The target is a stress-response A/B barrel domain-containing protein from Sphingomonadaceae, possibly a single domain of it.

Target sequence: MAVVAALGSSIIAGRAIAAGSGGRKQMVHHVFFWMKTPGRWTDVDKLIAGLETLRAIPEIRELRIGVPADTENRSVVDGSYGVSELMVFDTVEDQRRYQDHPIHKRFVESCGELWDRVVVYDSIDV

The site spans a target helix carrying A49, E52, T53, R55 and A56, a loop and strand from P58 to R64, and another helix carrying P102, I103 and R106.

The binder is a nanobody, numbered sequentially rather than by an antibody scheme, and it starts as: EVQLQASGGGLVQPGGSLRLSCAASGIIFSDFATSWYRQAPGKQREVVATISRVDFLFYQDSVEGRFTISRDMAKNTVYLQMNSLKPEDTAVYFCNALNNSGGKLSYWGQGTQVTVSS

Backbone model:
Amino acid sequence: MAVVAALGSSIIAGRAIAAGSGGRKQMVHHVFFWMKTPGRWTDVDKLIAGLETLRAIPEIRELRIGVPADTENRSVVDGSYGVSELMVFDTVEDQRRYQDHPIHKRFVESCGELWDRVVVYDSIDV
Amino acid sequence: EVQLQASGGGLVQPGGSLRLSCAASGIIFSDFATSWYRQAPGKQREVVATISRVDFLFYQDSVEGRFTISRDMAKNTVYLQMNSLKPEDTAVYFCNALNNSGGKLSYWGQGTQVTVSS
Repeated sequence: MAVVAALGSSIIAGRAIAAGSGGRKQMVHHVFFWMKTPGRWTDVDKLIAGLETLRAIPEIRELRIGVPADTENRSVVDGSYGVSELMVFDTVEDQRRYQDHPIHKRFVESCGELWDRVVVYDSIDV
Repeated sequence: EVQLQASGGGLVQPGGSLRLSCAASGIIFSDFATSWYRQAPGKQREVVATISRVDFLFYQDSVEGRFTISRDMAKNTVYLQMNSLKPEDTAVYFCNALNNSGGKLSYWGQGTQVTVSS
């Protein structure tokens, strides 16, 4: 560890990421959709069916499709979205290939009018 | 053991038709998204058509209107009906079944050659 005499907290954080490169670090692409017409569950069903078409994209390690869970209503729980999408990729580059994939483009064309807001959280394993 | 067996390729003149079949053992196609891919010499393998687990269909722009993907659940078989074939459709065709609900399961069939030439 003597090599980390360099200064700066961002360098230490970057070094920790680089030092961990011996193991596989997957990423999570976690997307939350707010529907243009909340309560129209036929639109929710259409979006879920559209998300199912994405399973054929080979870069996706895992895809989970959900709706807000019926858990205790707490101030830190944001249950106001309509549909969620959780994807696992082996690399950030695989996520990028997913975004450019023809199936993904067709999904956006087919379903993009169903939502009015999207929030994405992309995270990398530590 | 899971096996996908693709068949139905052959030599055909431009404007002709072929029907490819992909029969599965060891899996049930309704649990999988199923795609046909093709690879021409010197090119990357590309998706041609997909049928999702919920029967949504995807087609590459160059084949839309000419090719039809379908499945027969009683026979556990996926088909690609290829009409109005063109020389640029010449390739090895592969079927793929993919399920990633709890980790990725991906299965490939052997290729079947399609050759369109006058």

All structures and outcomes here are predicted by a model, and none has been checked in the laboratory. Each mutant edits the baseline, meaning the best binder so far.

## Mutant 1

Problem: What does R53→K + F56→R, both in CDR2, do to the starting design?

Solution: Computed binding falls sharply. In the baseline, R53 forms a salt bridge with target E52, and F56 rests on target A49, G50 and T53. The mutant cannot be placed reliably, and the effects of its edits cannot be separated.

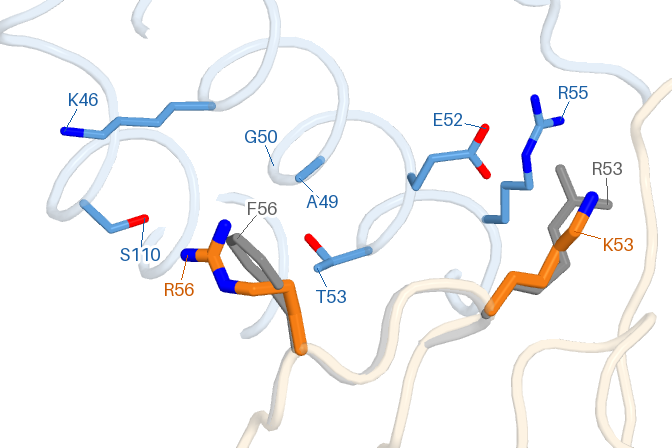
R53→K + F56→R, with old side chains gray, new ones orange, and target residues, including A49, E52, T53 and R55, blue. These views use one predicted model apiece and draw its polar contacts as dashes; some don't hold up in repeat predictions, and the text doesn't count them.

## Mutant 2

Problem: How does L98→I in CDR3 fare?

Solution: Computed binding goes up, and I98 enters the baseline. Leucine touches target R55 and A56, whereas isoleucine keeps only A56, and binder S52 gains contact with target E52. Branching nearer the backbone may seat the binder better against this helix.

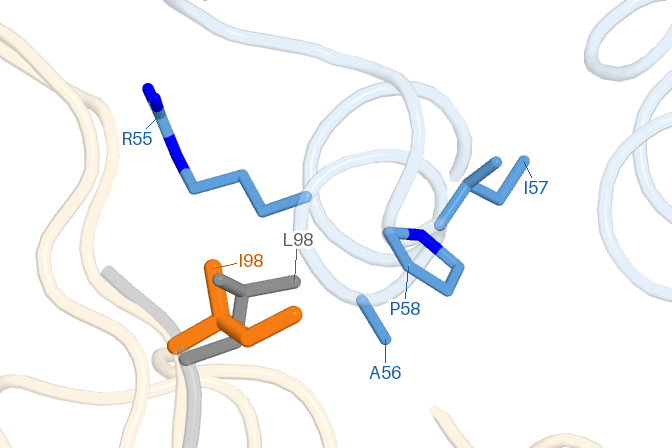
L98→I beside target R55, A56, I57 and P58.

## Mutant 3

Problem: What follows from R53→I + Y59→R in CDR2?

Solution: The model makes binding less likely. I53 touches target E52 but cannot form a salt bridge. R59 keeps the backbone hydrogen bond to target R106, while binder E64 loses its salt bridge to that arginine. Either lost charge pair could matter.

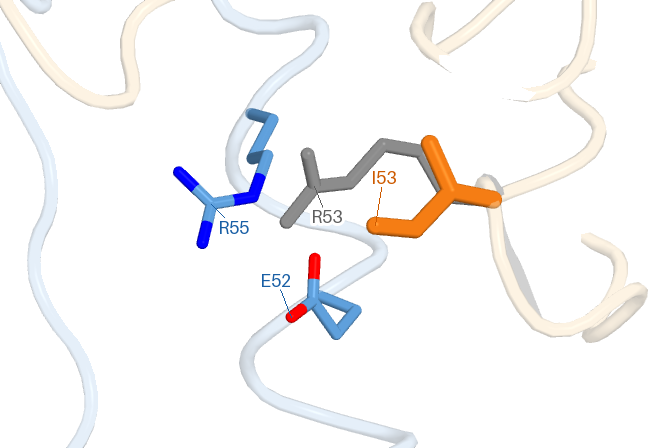
R53→I beside target E52 and R55.

## Mutant 4

Problem: What is the effect of R53→M + G102→A, in CDR2 and CDR3?

Solution: Computed binding goes down. Methionine is long but uncharged, and only grazes target E52 and R55; binder S52 also loses contact with E52. Binder position 102 hardly meets target E62 before or after, so the missing salt bridge is the likelier cause.

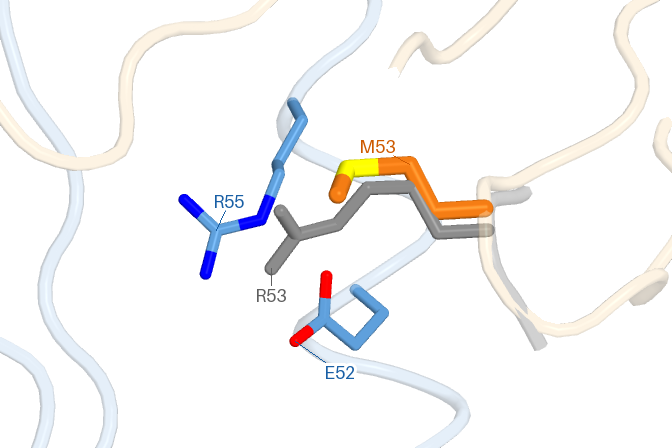
R53→M near target E52 and R55.

## Mutant 5

Problem: How does the binder respond to F56→Y + I98→R?

Solution: It is far less likely to bind, by the model, and has no dependable pose. The edits add a hydroxyl to the ring lying on target A49, G50 and T53, and put a long, charged chain where isoleucine meets target A56. Either could disturb close packing.

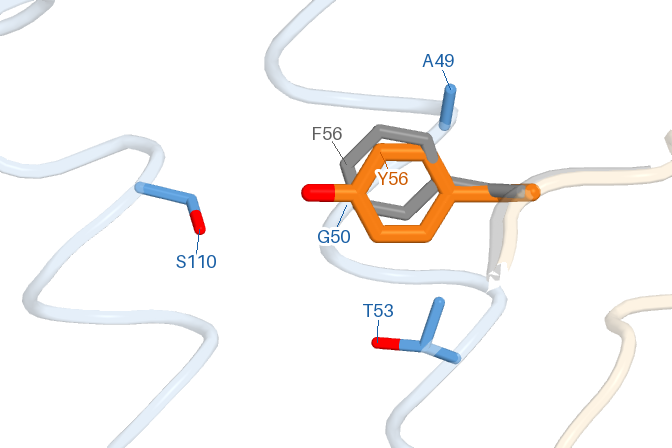
F56→Y laid onto the baseline pose, near target A49, G50 and T53.

## Mutant 6

Problem: What happens with N100→L in CDR3?

Solution: Computed binding drops steeply, leaving the pose uncertain. N100 lies against target R55, hydrogen-bonds to its backbone and side chain, and pairs backbone to backbone with target L63. Leucine is similar in size but lacks the amide, which probably anchors this loop.

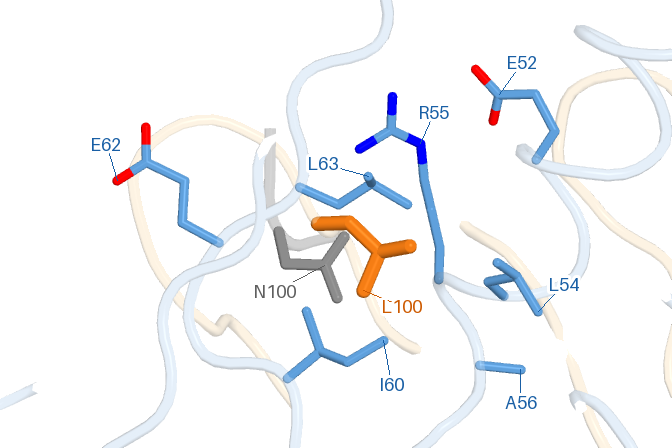
N100→L laid onto the baseline pose, near target R55, I60 and L63.

## Mutant 7

Problem: What does R53→K do alone?

Solution: It lowers computed binding. Lysine stays near the like charge of target R55 but loses both the packing against it and the salt bridge to target E52. Positive charge alone seems insufficient without arginine's reach and broad, flat tip.

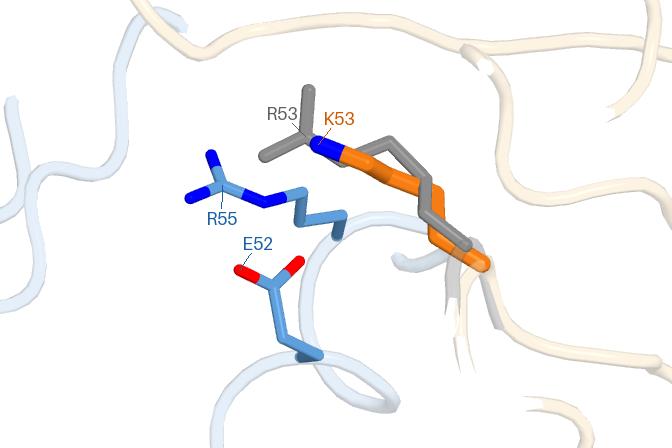
R53→K beside target E52 and R55.

## Mutant 8

Problem: How does S35→V + R53→Q, in CDR1 and CDR2, compare with the baseline?

Solution: Binding becomes much less likely, by the model. V35 packs against target A56, which serine only brushes, but Q53 gives up the salt bridge, and binder A33 loses its contacts with target R55 and A56. This pair alone cannot apportion the loss.

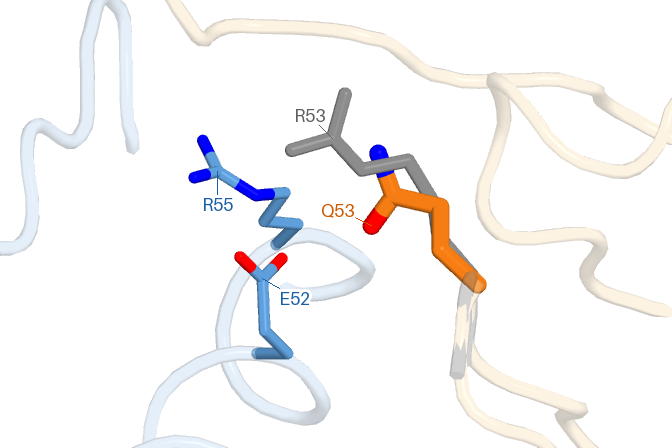
R53→Q near target E52 and R55.

## Mutant 9

Problem: What comes of N100→Q?

Solution: Computed binding goes far down, and no trustworthy pose emerges. Glutamine keeps the amide but carries it one carbon farther out, suggesting that the hydrogen bonds to target R55 depend on asparagine's exact length.

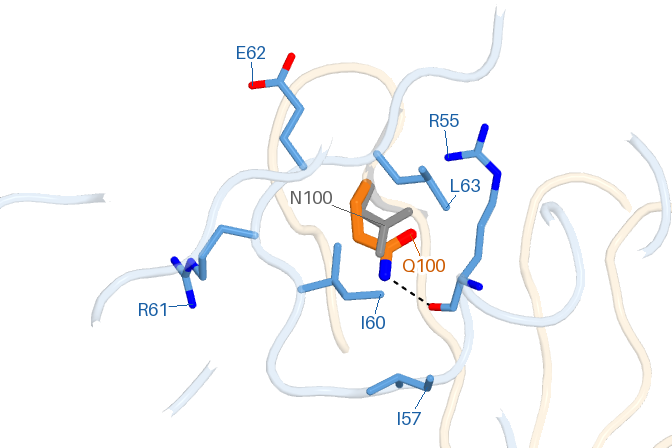
N100→Q among target R55, I60, R61 and L63.

## Mutant 10

Problem: How does A33→M in CDR1 affect the design?

Solution: The model finds it far less likely to bind and cannot settle on a placement. The methyl group of A33 sits directly against target R55 and A56, where there is probably no room for methionine.

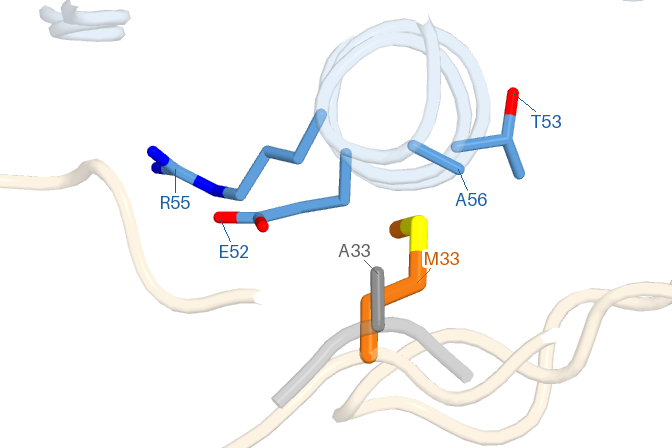
A33→M beside target E52, T53, R55 and A56.

## Mutant 11

Problem: What is the outcome of N100→I?

Solution: There is a large fall in computed binding, with no reliable pose. Isoleucine's side chain cannot hydrogen-bond to target R55. Together with leucine and glutamine, it suggests that this position needs both polarity and a short reach.

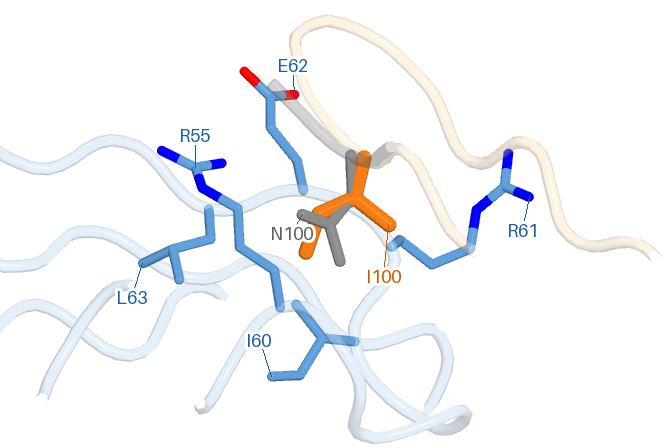
N100→I near target R55, I60 and L63.

## Mutant 12

Problem: Where does R53→Y + Y59→D take the design?

Solution: Computed binding declines. Y53 lies against target R55 but makes no salt bridge, while binder S52 and V54 lose contact with target E52, and V54 with target A49 too. D59 retains the backbone hydrogen bond to target R106. A new contact between binder I98 and target P58 apparently does not compensate.

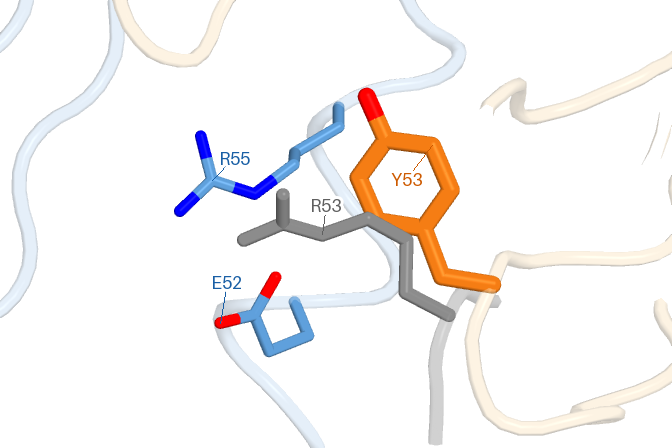
R53→Y beside target E52 and R55.

## Mutant 13

Problem: What does F58→Y in CDR2 do?

Solution: The mutant is more likely to bind, by the model, and Y58 joins I98 in the baseline. Both rings rest on target P102, I103 and R106, so the contacts do not explain the gain. The hydroxyl may suit the polar surroundings of that arginine.

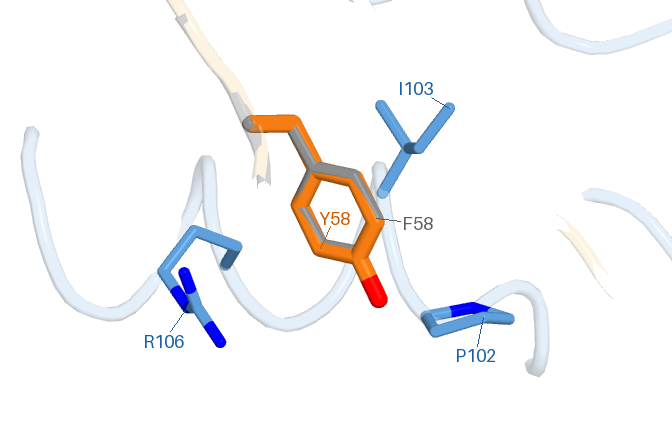
F58→Y, with the old binder laid onto the new pose, beside target P102, I103 and R106.

## Mutant 14

Problem: How does F29→L + S101→T, in CDR1 and CDR3, turn out?

Solution: Computed binding rises, and both edits are carried forward. Neither F29 nor L29 makes lasting contact with the target. T101 gives up serine's hydrogen bond to target R55 and only skims that residue and target E62, L63 and R64. The contacts offer no explanation, and neither edit can be credited alone.

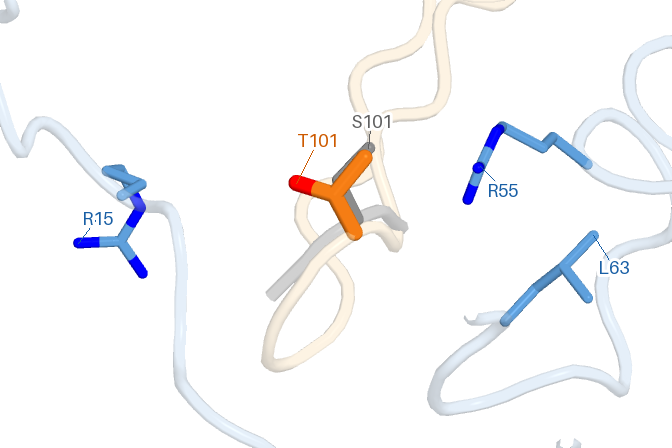
S101→T with target R15, R55 and L63.

## Mutant 15

Problem: What results from Y58→K?

Solution: Computed binding plunges, and the pose becomes uncertain. Lysine removes the ring covering target P102, I103 and R106 and would bring a positive charge near that arginine. Lost packing and repulsion may both contribute.

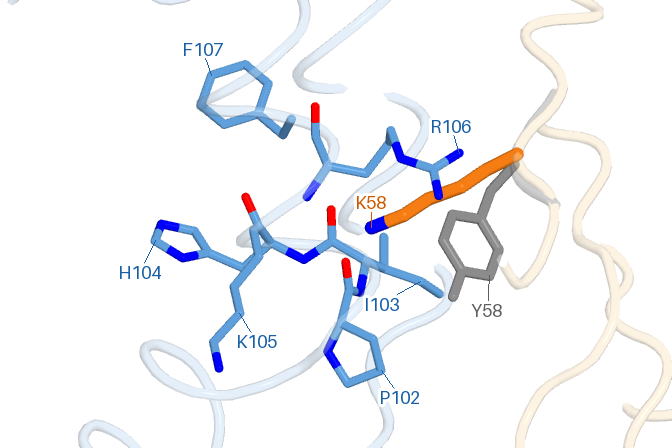
Y58→K laid onto the baseline pose, near target P102, I103 and R106.

## Mutant 16

Problem: How does Y58→L fare?

Solution: By the model, it is much less likely to bind. Leucine touches target T53 and R106 but loses P102 and I103. Binder F56 gains contact with target G50 and T53, while binder T50 leaves target A56. Spanning the helix around target I103 seems to take an aromatic ring.

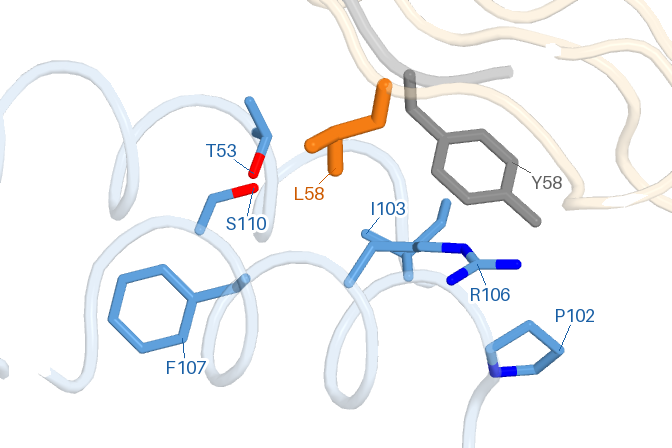
Y58→L among target T53, P102, I103 and R106.

## Mutant 17

Problem: What does I98→L, restoring the starting residue, do to the present baseline?

Solution: Computed binding goes down by a wide margin. Isoleucine's packing against target A56 gives way to glancing contacts from R55 to P58, although binder N100 gains contact with target E62. As in mutant 2, isoleucine's shape appears to fit better.

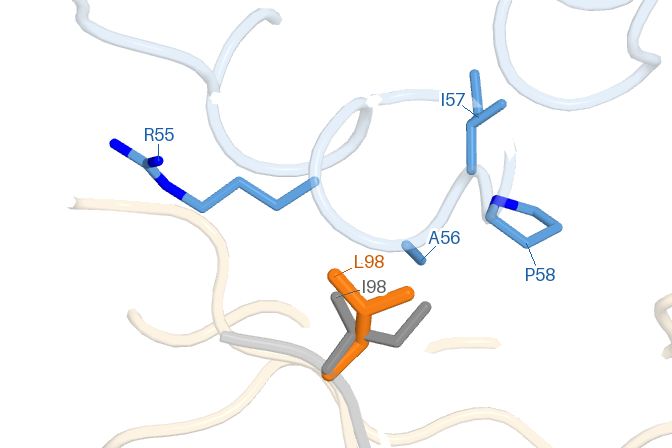
I98→L beside target R55, A56, I57 and P58.

## Mutant 18

Problem: What is the effect of R53→Q alone?

Solution: Computed binding falls heavily. Shorter and neutral, glutamine scarcely reaches target E52 or R55, losing the salt bridge and the packing. This edit could therefore account for mutant 8, although the baseline differs.

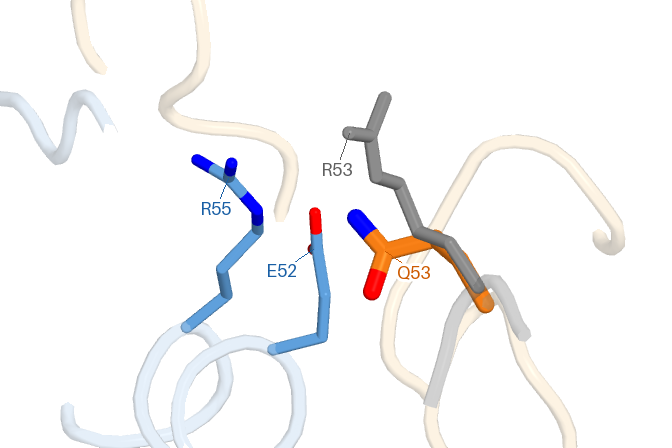
R53→Q with target E52 and R55.

## What the target wants

The best design is mutant 14, which carries F29→L + F58→Y + L98→I + S101→T and has far higher computed binding than the start, with a confidently predicted interface.

Final sequence: EVQLQASGGGLVQPGGSLRLSCAASGIILSDFATSWYRQAPGKQREVVATISRVDFLYYQDSVEGRFTISRDMAKNTVYLQMNSLKPEDTAVYFCNAINNTGGKLSYWGQGTQVTVSS

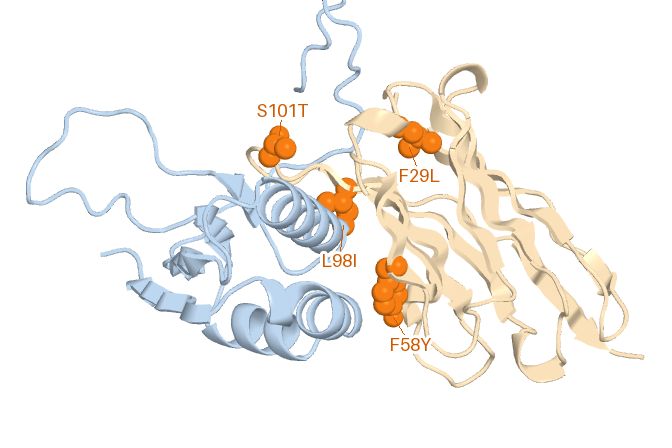
The final complex, with the target pale blue, the binder pale orange, and side chains that differ from the start as orange spheres.

Along the target helix bearing E52, R55 and A56, the predictions favor a binder with arginine at 53 for the salt bridge, asparagine at 100 for hydrogen bonds, a small residue at 33 and isoleucine at 98. Against target P102, I103 and R106, they favor an aromatic ring at binder position 58, with tyrosine ahead of phenylalanine. Binder L29 and T101 are supported only as a pair.

Binder D61 and E64 pair with target R106, binder F56 rests on target A49, and binder K104 hydrogen-bonds to the backbone of target P58 and R61, though no mutant isolates these roles. The predictions argue against bulk at binder position 33, losing the ring at 58, and even conservative replacements of R53, I98 or N100.